Engineer: The target is an S1 motif domain-containing protein from Spiroplasma, and the site spans several strands and their adjoining loops.

Target: MGTIVNITITKIVDFGAFCDAEIDGKIYKGLIHISEIADAYVTNVADYVTVGQQMDGYVISVDESKDQAKLSLKRVSQ

Starting antibody Fv: VH: QITLKESGPTLVKPTQTLTLTCTVSGFSLTEYGVHWIRQPPGKALEWLGVIWMSGSAHYNAAFMSRLTITKDNSKNQVVLTMNNMDPVDTATYYCARGDFFSYALDYWGQGTLVTVSS VL: DIQMTQSPSSLSASVGDRVTITCKASQDVDILLAWYQQKPGKAPKLLIYDASKRFTGVPDRFSGSGYGTDFTFTISSLQPEDIATYFCQQSVRFPWTFGQGTKLEIK

Structure prediction before any mutation:
Amino acid sequence: MGTIVNITITKIVDFGAFCDAEIDGKIYKGLIHISEIADAYVTNVADYVTVGQQMDGYVISVDESKDQAKLSLKRVSQ
Amino acid sequence: QITLKESGPTLVKPTQTLTLTCTVSGFSLTEYGVHWIRQPPGKALEWLGVIWMSGSAHYNAAFMSRLTITKDNSKNQVVLTMNNMDPVDTATYYCARGDFFSYALDYWGQGTLVTVSS
Amino acid sequence: DIQMTQSPSSLSASVGDRVTITCKASQDVDILLAWYQQKPGKAPKLLIYDASKRFTGVPDRFSGSGYGTDFTFTISSLQPEDIATYFCQQSVRFPWTFGQGTKLEIK
């Protein structure tokens, strides 16, 4: 996709953060993998995001069959 | 068709280093993480660690002093190295793919039994 | 570490029976709970993910439910090919952990 969308963080886990992503008027279940949070080495996802936080996310890809999207934080400023 | 296959020695002597290779097909190592799991005979499954799409790895703390997971994306190979093997490490070793969203282990290799004995 | 405890450890049932297995987590795992089937000498196969969603190709007699710490796996009408050991697994925190398994036999 390559677009920037508004996301809301819904859950933090050891491998990343789940979010709600609004893409073209539809809400997708998003995941930001820990490797996509920052250009730095990330050891704790909670140091970068908080549940309920609204922010911009870069859409890496979308799976329409499951209403799922892969998101990136580090790619937003690229 | 998504497949994973473990290969390597089936018999290792105590103190030796185990090296196992997981060869994957039907998906890219740049898009999915690969996990290593073992199962001692008659016992529960035990998660060893994962190598992420980025090439960074995360290990079960119980094993991290002697465990290394690496990969070669172009060869479709993930390699487990475990130093200082002991008879208690006798188990069937599996590699498995982690689904990106559920983080369930959706496809598993057939496993390889590694016996550690004198 | 999050401990996953299954009950029962084994059970025997007849073809056509409804089978229920429970899994209790020592800490909240939300819905990040999977169920696997393992036949003797074979690798586990994923049946259920996100507590209740069937994996591709899994028959609809297999179902799961639960949230937080208490989870249930159900086979609505037991078939002969369902002889296996069943495991739950959490994926919220490292290390990922599995239940000790429930061995299912046909009477």

Analyst: Every structure and outcome here comes from prediction rather than experiment. Antibody residues are marked HC or LC, for heavy or light chain, and numbered sequentially along each. Unmarked residues are the target's. Each design builds on the template, the best so far.

Engineer: What about HC phenylalanine 101 to serine with HC tyrosine 103 to asparagine? The phenylalanine rests on Leu31, Gln68, Ala69 and Lys70, the tyrosine on Phe15 and Leu31.

Analyst: The pair is predicted to weaken binding. No reliable bound structure emerges, but small polar residues probably cannot cover Leu31 as the rings do.

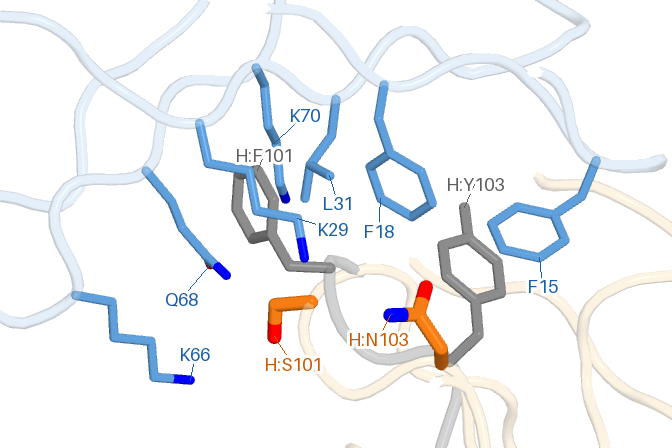
HC phenylalanine 101 to serine and tyrosine 103 to asparagine near Phe15 and Leu31, with old side chains gray, new ones orange and target residues blue. In every panel, a dashed line is a polar contact in that particular model; the text goes by what most predictions agree on, which may be fewer bonds.

Engineer: LC Asp30 and LC Asp50 form salt bridges with Lys11 and Lys29, respectively. Suppose we change LC aspartate 30 to glutamate and LC aspartate 50 to serine?

Analyst: That is predicted to destabilize the complex greatly, leaving its geometry uncertain. Lengthening one acid and removing the other may disrupt both pairings.

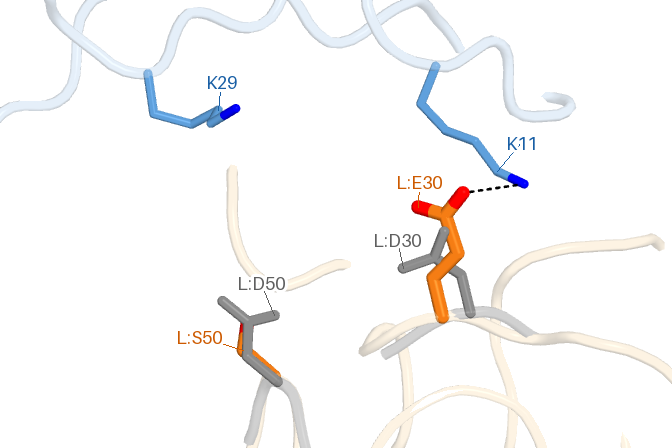
LC aspartate 30 to glutamate and aspartate 50 to serine, with Lys11 and Lys29.

Engineer: And HC methionine 53 to glutamine, which sits against His33, plus LC aspartate 50 to tyrosine, opposite Lys29?

Analyst: These are predicted to diminish binding sharply, with no trustworthy placement of the antibody. Both designs lacking LC Asp50 fare badly, suggesting its charge matters, though neither isolates it.

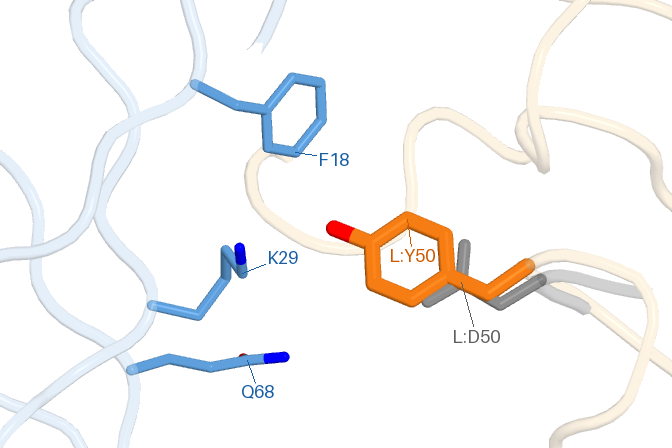
LC aspartate 50 to tyrosine, with Phe18, Lys29 and Gln68.

Engineer: Take HC tyrosine 103 to isoleucine, beside Phe15 and Leu31, with LC arginine 93 to alanine. The arginine makes a salt bridge to Asp14.

Analyst: Predicted binding holds level, and the template stays. HC Ile103 meets Phe15 and Phe18, while LC Ala93 only grazes Asp14. Either the bridge is dispensable or new packing offsets its loss.

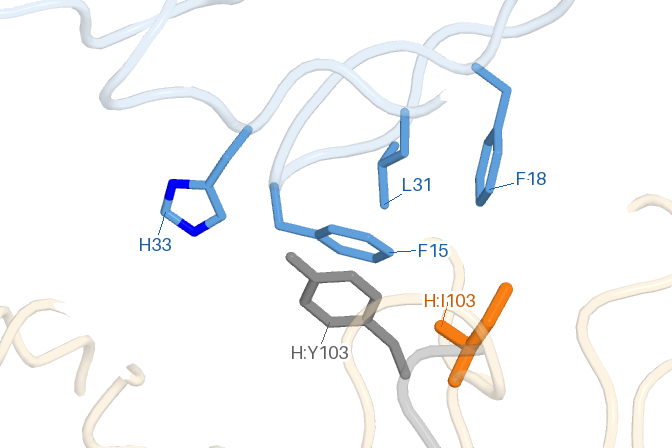
HC tyrosine 103 to isoleucine, with Phe15, Phe18 and Leu31.

Engineer: What if LC arginine 93 to alanine comes with LC phenylalanine 94 to leucine? Both touch Asp14, and the phenylalanine's backbone hydrogen-bonds to it.

Analyst: This combination is predicted to weaken binding severely, and its contacts cannot be assigned confidently. Since the previous design tolerates the alanine, suspicion falls on the lost ring, without proof.

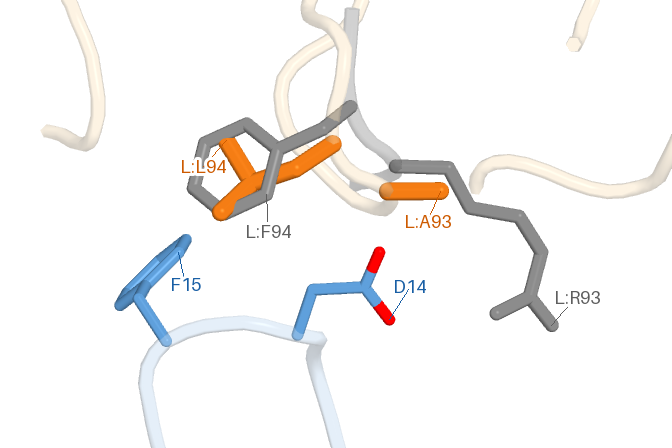
LC arginine 93 to alanine and phenylalanine 94 to leucine, with Asp14 and Phe15.

Engineer: How about HC phenylalanine 100 to tyrosine and HC tyrosine 103 to glutamate? The first contacts Leu31, His33 and Lys70, the second Phe15 and Leu31.

Analyst: Together they are predicted to boost binding greatly, and this becomes the template. HC Tyr100 keeps the same partners, while HC Glu103 lies against Phe15 and hydrogen-bonds to His33. That bond may help, as may added packing elsewhere on Ser35 and Val13.

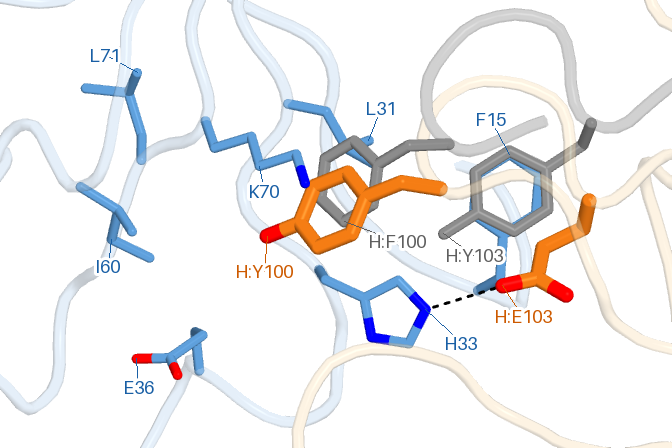
HC phenylalanine 100 to tyrosine and tyrosine 103 to glutamate, with Phe15, Leu31, His33 and Lys70.

Engineer: What of LC tyrosine 49 to alanine, at a framework position that just brushes Lys66?

Analyst: Predicted stability hardly moves, so the tyrosine stays. Alanine makes no lasting contact, and the ring apparently contributes little.

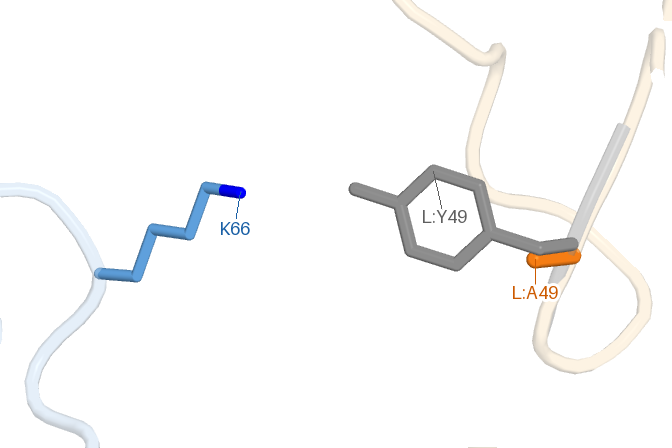
LC tyrosine 49 to alanine, with Lys66.

Engineer: And LC lysine 53 to threonine? The lysine has no regular target partner.

Analyst: Binding is predicted to stay about the same, and the template stands. Threonine finds no partner either, which probably explains the indifference.

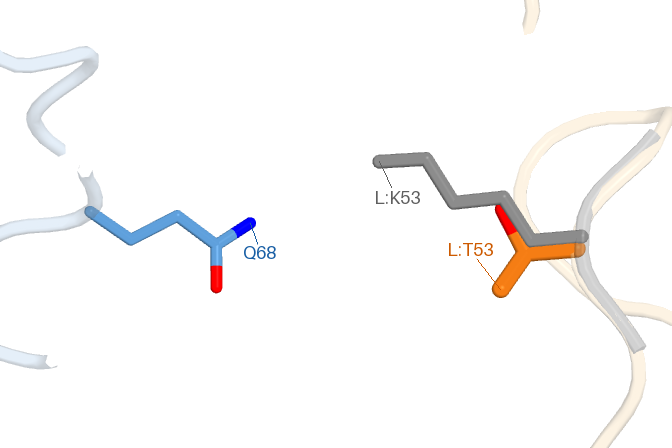
LC lysine 53 to threonine, with Gln68.

Engineer: Consider HC phenylalanine 101 to leucine with LC leucine 32 to threonine. The ring spans Leu31 and Gln68 through Lys70, and LC Leu32 covers Val13, Phe15 and Phe18.

Analyst: They are predicted to destabilize the complex markedly. HC Leu101 retains only Gln68 and Lys70, and LC Thr32 only Phe15. Lost hydrophobic packing likely outweighs new hydrogen bonds elsewhere, to Lys66 and the Leu71 backbone.

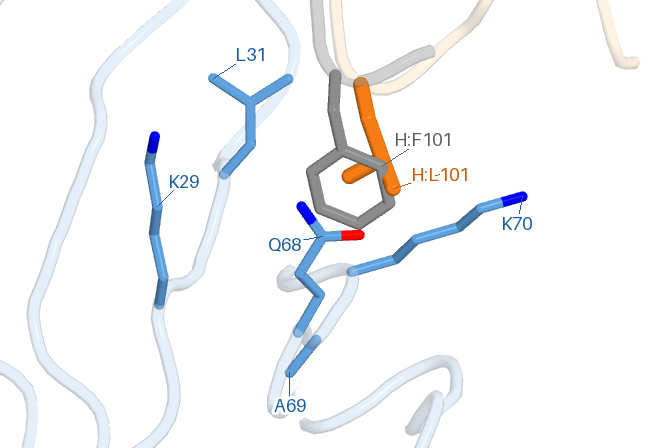
HC phenylalanine 101 to leucine, with Leu31, Gln68 and Lys70.

Engineer: HC Ser102 skims Phe15. What does HC serine 102 to tryptophan do?

Analyst: It is predicted to diminish binding. The tryptophan gains no consistent contact, and LC Trp96 loses its packing against Asp14, so the bulk may disturb neighboring loops.

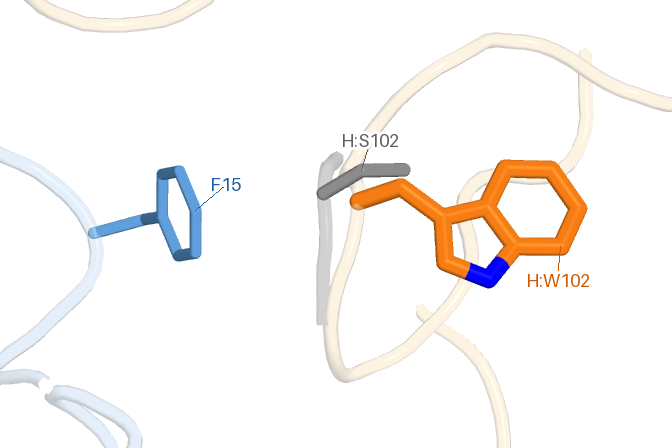
HC serine 102 to tryptophan, with Phe15.

Engineer: And HC tryptophan 52 to tyrosine, where CDR-H2 meets Phe15, His33 and Ile34?

Analyst: This mutation is predicted to strengthen binding and joins the template. Tyrosine keeps His33 and Ile34, while HC His58 gains packing and a hydrogen bond with Tyr41. The smaller ring perhaps lets the loop settle there, although HC Glu103 loses its bond to His33 and HC Met53 its contact with Ser35.

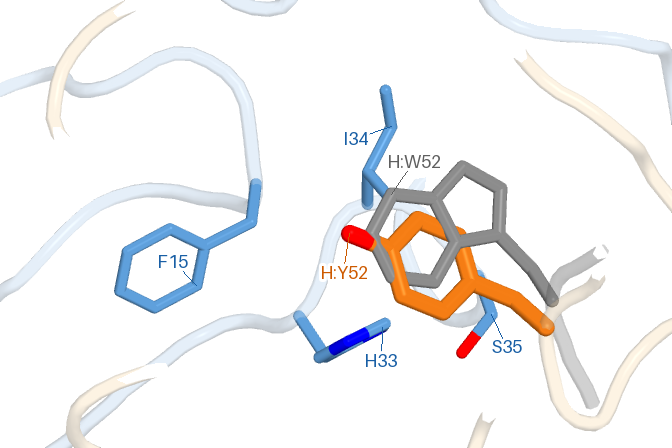
HC tryptophan 52 to tyrosine, with Phe15, His33 and Ile34.

Engineer: What about HC serine 54 to aspartate with HC aspartate 99 to glutamate? The serine scarcely reaches Ser35, and HC Asp99 has no persistent target contact.

Analyst: The pair is predicted to stabilize the complex, so both carry forward. HC Asp54 now packs against Ser35, while HC Glu99 remains unengaged. The closer fit may help, but an indirect effect of the glutamate is also possible.

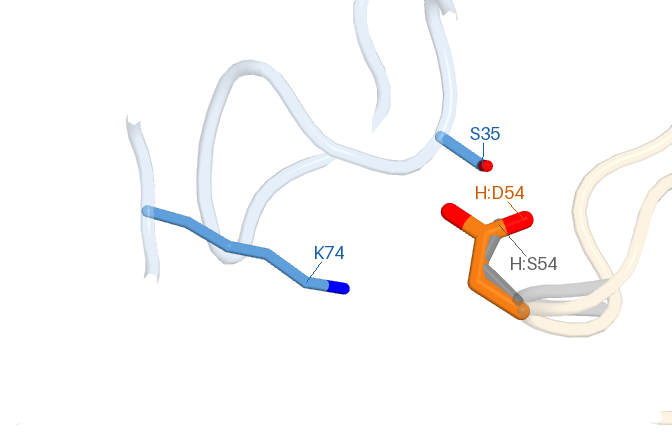
HC serine 54 to aspartate, with Ser35 and Lys74.

Engineer: Suppose we return HC tyrosine 100 to phenylalanine, over Leu31, His33 and Lys70?

Analyst: Predicted binding is essentially unchanged, and the template keeps tyrosine. All three contacts survive, so the hydroxyl seems unimportant. That hints that HC Glu103 drives the earlier joint gain.

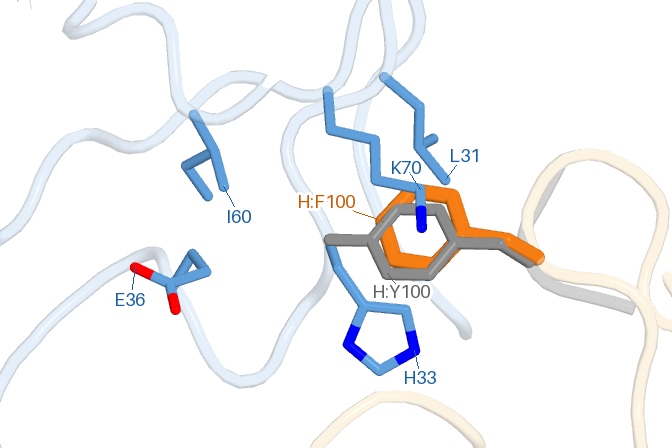
HC tyrosine 100 to phenylalanine, with Leu31, His33 and Lys70.

Engineer: And HC phenylalanine 101 to isoleucine alone, against Leu31, Gln68, Ala69 and Lys70?

Analyst: The swap is predicted to weaken binding. Isoleucine reaches only Leu31 and Gln68, suggesting this patch needs a ring's breadth as well as its hydrophobicity.

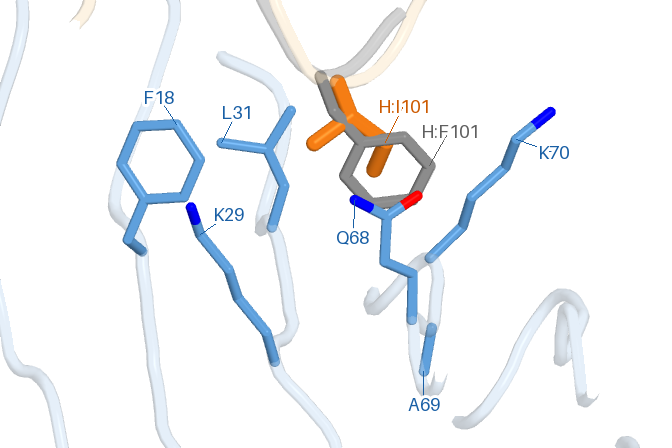
HC phenylalanine 101 to isoleucine, with Leu31, Gln68, Ala69 and Lys70.

Engineer: What follows from HC aspartate 54 to glycine, at Ser35, with HC tyrosine 100 to aspartate, at Leu31, His33 and Lys70?

Analyst: They are predicted to destabilize the complex. Glycine hardly meets Ser35, and HC Asp100 forms a salt bridge with Lys70 but leaves Leu31 and His33. The charge pair apparently cannot repay the lost packing.

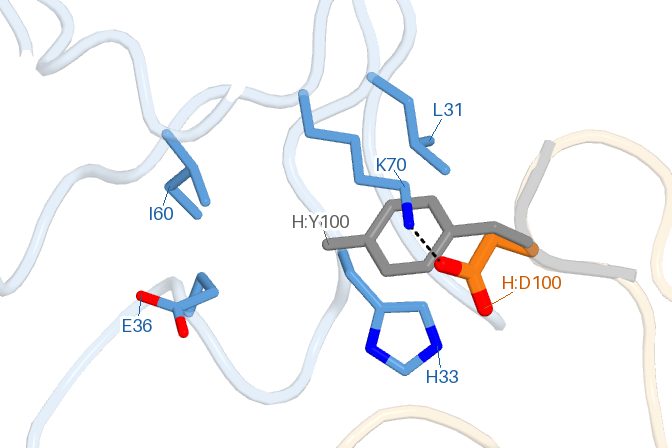
HC tyrosine 100 to aspartate, with Leu31, His33 and Lys70.

Engineer: How about HC methionine 53 to glutamine with LC valine 92 to phenylalanine? The methionine leans on His33, and the valine shares a backbone hydrogen bond with Asp14.

Analyst: Little change in binding is predicted, so neither is kept. Glutamine only brushes His33 and Ser35. LC Phe92 preserves the backbone bond and adds Val13, but LC Leu32 loses Phe18 and LC Lys53 nears the like-charged Lys29. Gains and losses may cancel.

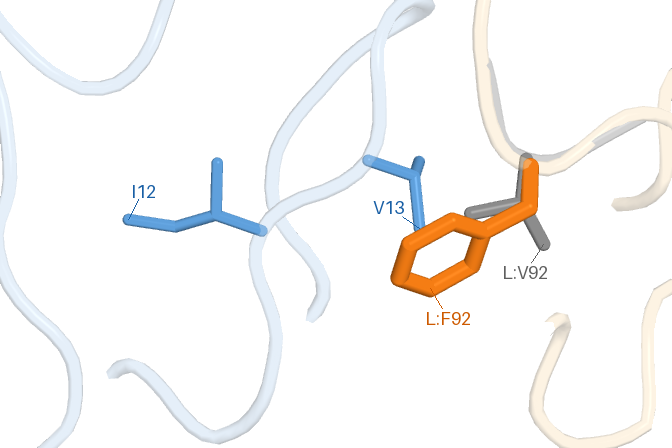
LC valine 92 to phenylalanine, with Ile12 and Val13.

Engineer: Which design is best overall?

Analyst: The template carrying HC Tyr52, HC Asp54, HC Glu99, HC Tyr100 and HC Glu103 is predicted to bind far more strongly than the start, with a confidently modelled interface.

Its sequence: VH: QITLKESGPTLVKPTQTLTLTCTVSGFSLTEYGVHWIRQPPGKALEWLGVIYMDGSAHYNAAFMSRLTITKDNSKNQVVLTMNNMDPVDTATYYCARGEYFSEALDYWGQGTLVTVSS VL: DIQMTQSPSSLSASVGDRVTITCKASQDVDILLAWYQQKPGKAPKLLIYDASKRFTGVPDRFSGSGYGTDFTFTISSLQPEDIATYFCQQSVRFPWTFGQGTKLEIK

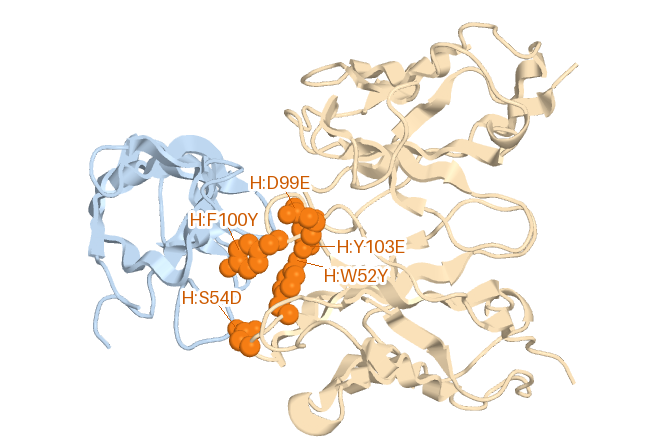
The whole complex, target pale blue and antibody pale orange, with side chains that differ from the start as orange spheres.

Engineer: So what does this target want from a binder?

Analyst: The predictions favor aromatic rings at HC 100 and HC 101, over Leu31 and Lys70, and probably glutamate at HC 103 beside Phe15. They prefer tyrosine to tryptophan at HC 52, with HC His58 engaging Tyr41 and HC Asp54 against Ser35. The favored light chain places hydrophobic LC Leu32 on Val13, Phe15 and Phe18, and holds Asp14 through backbone bonds from LC Val92 and LC Phe94, with LC Trp96 alongside.

They argue against smaller side chains at HC 101, tryptophan at HC 102 and, less directly, trading the HC 100 ring for a charge. LC Phe94, LC Asp30 and LC Asp50 are safest retained, though that evidence comes from paired mutations, and neither aspartate shows a salt bridge in the best design.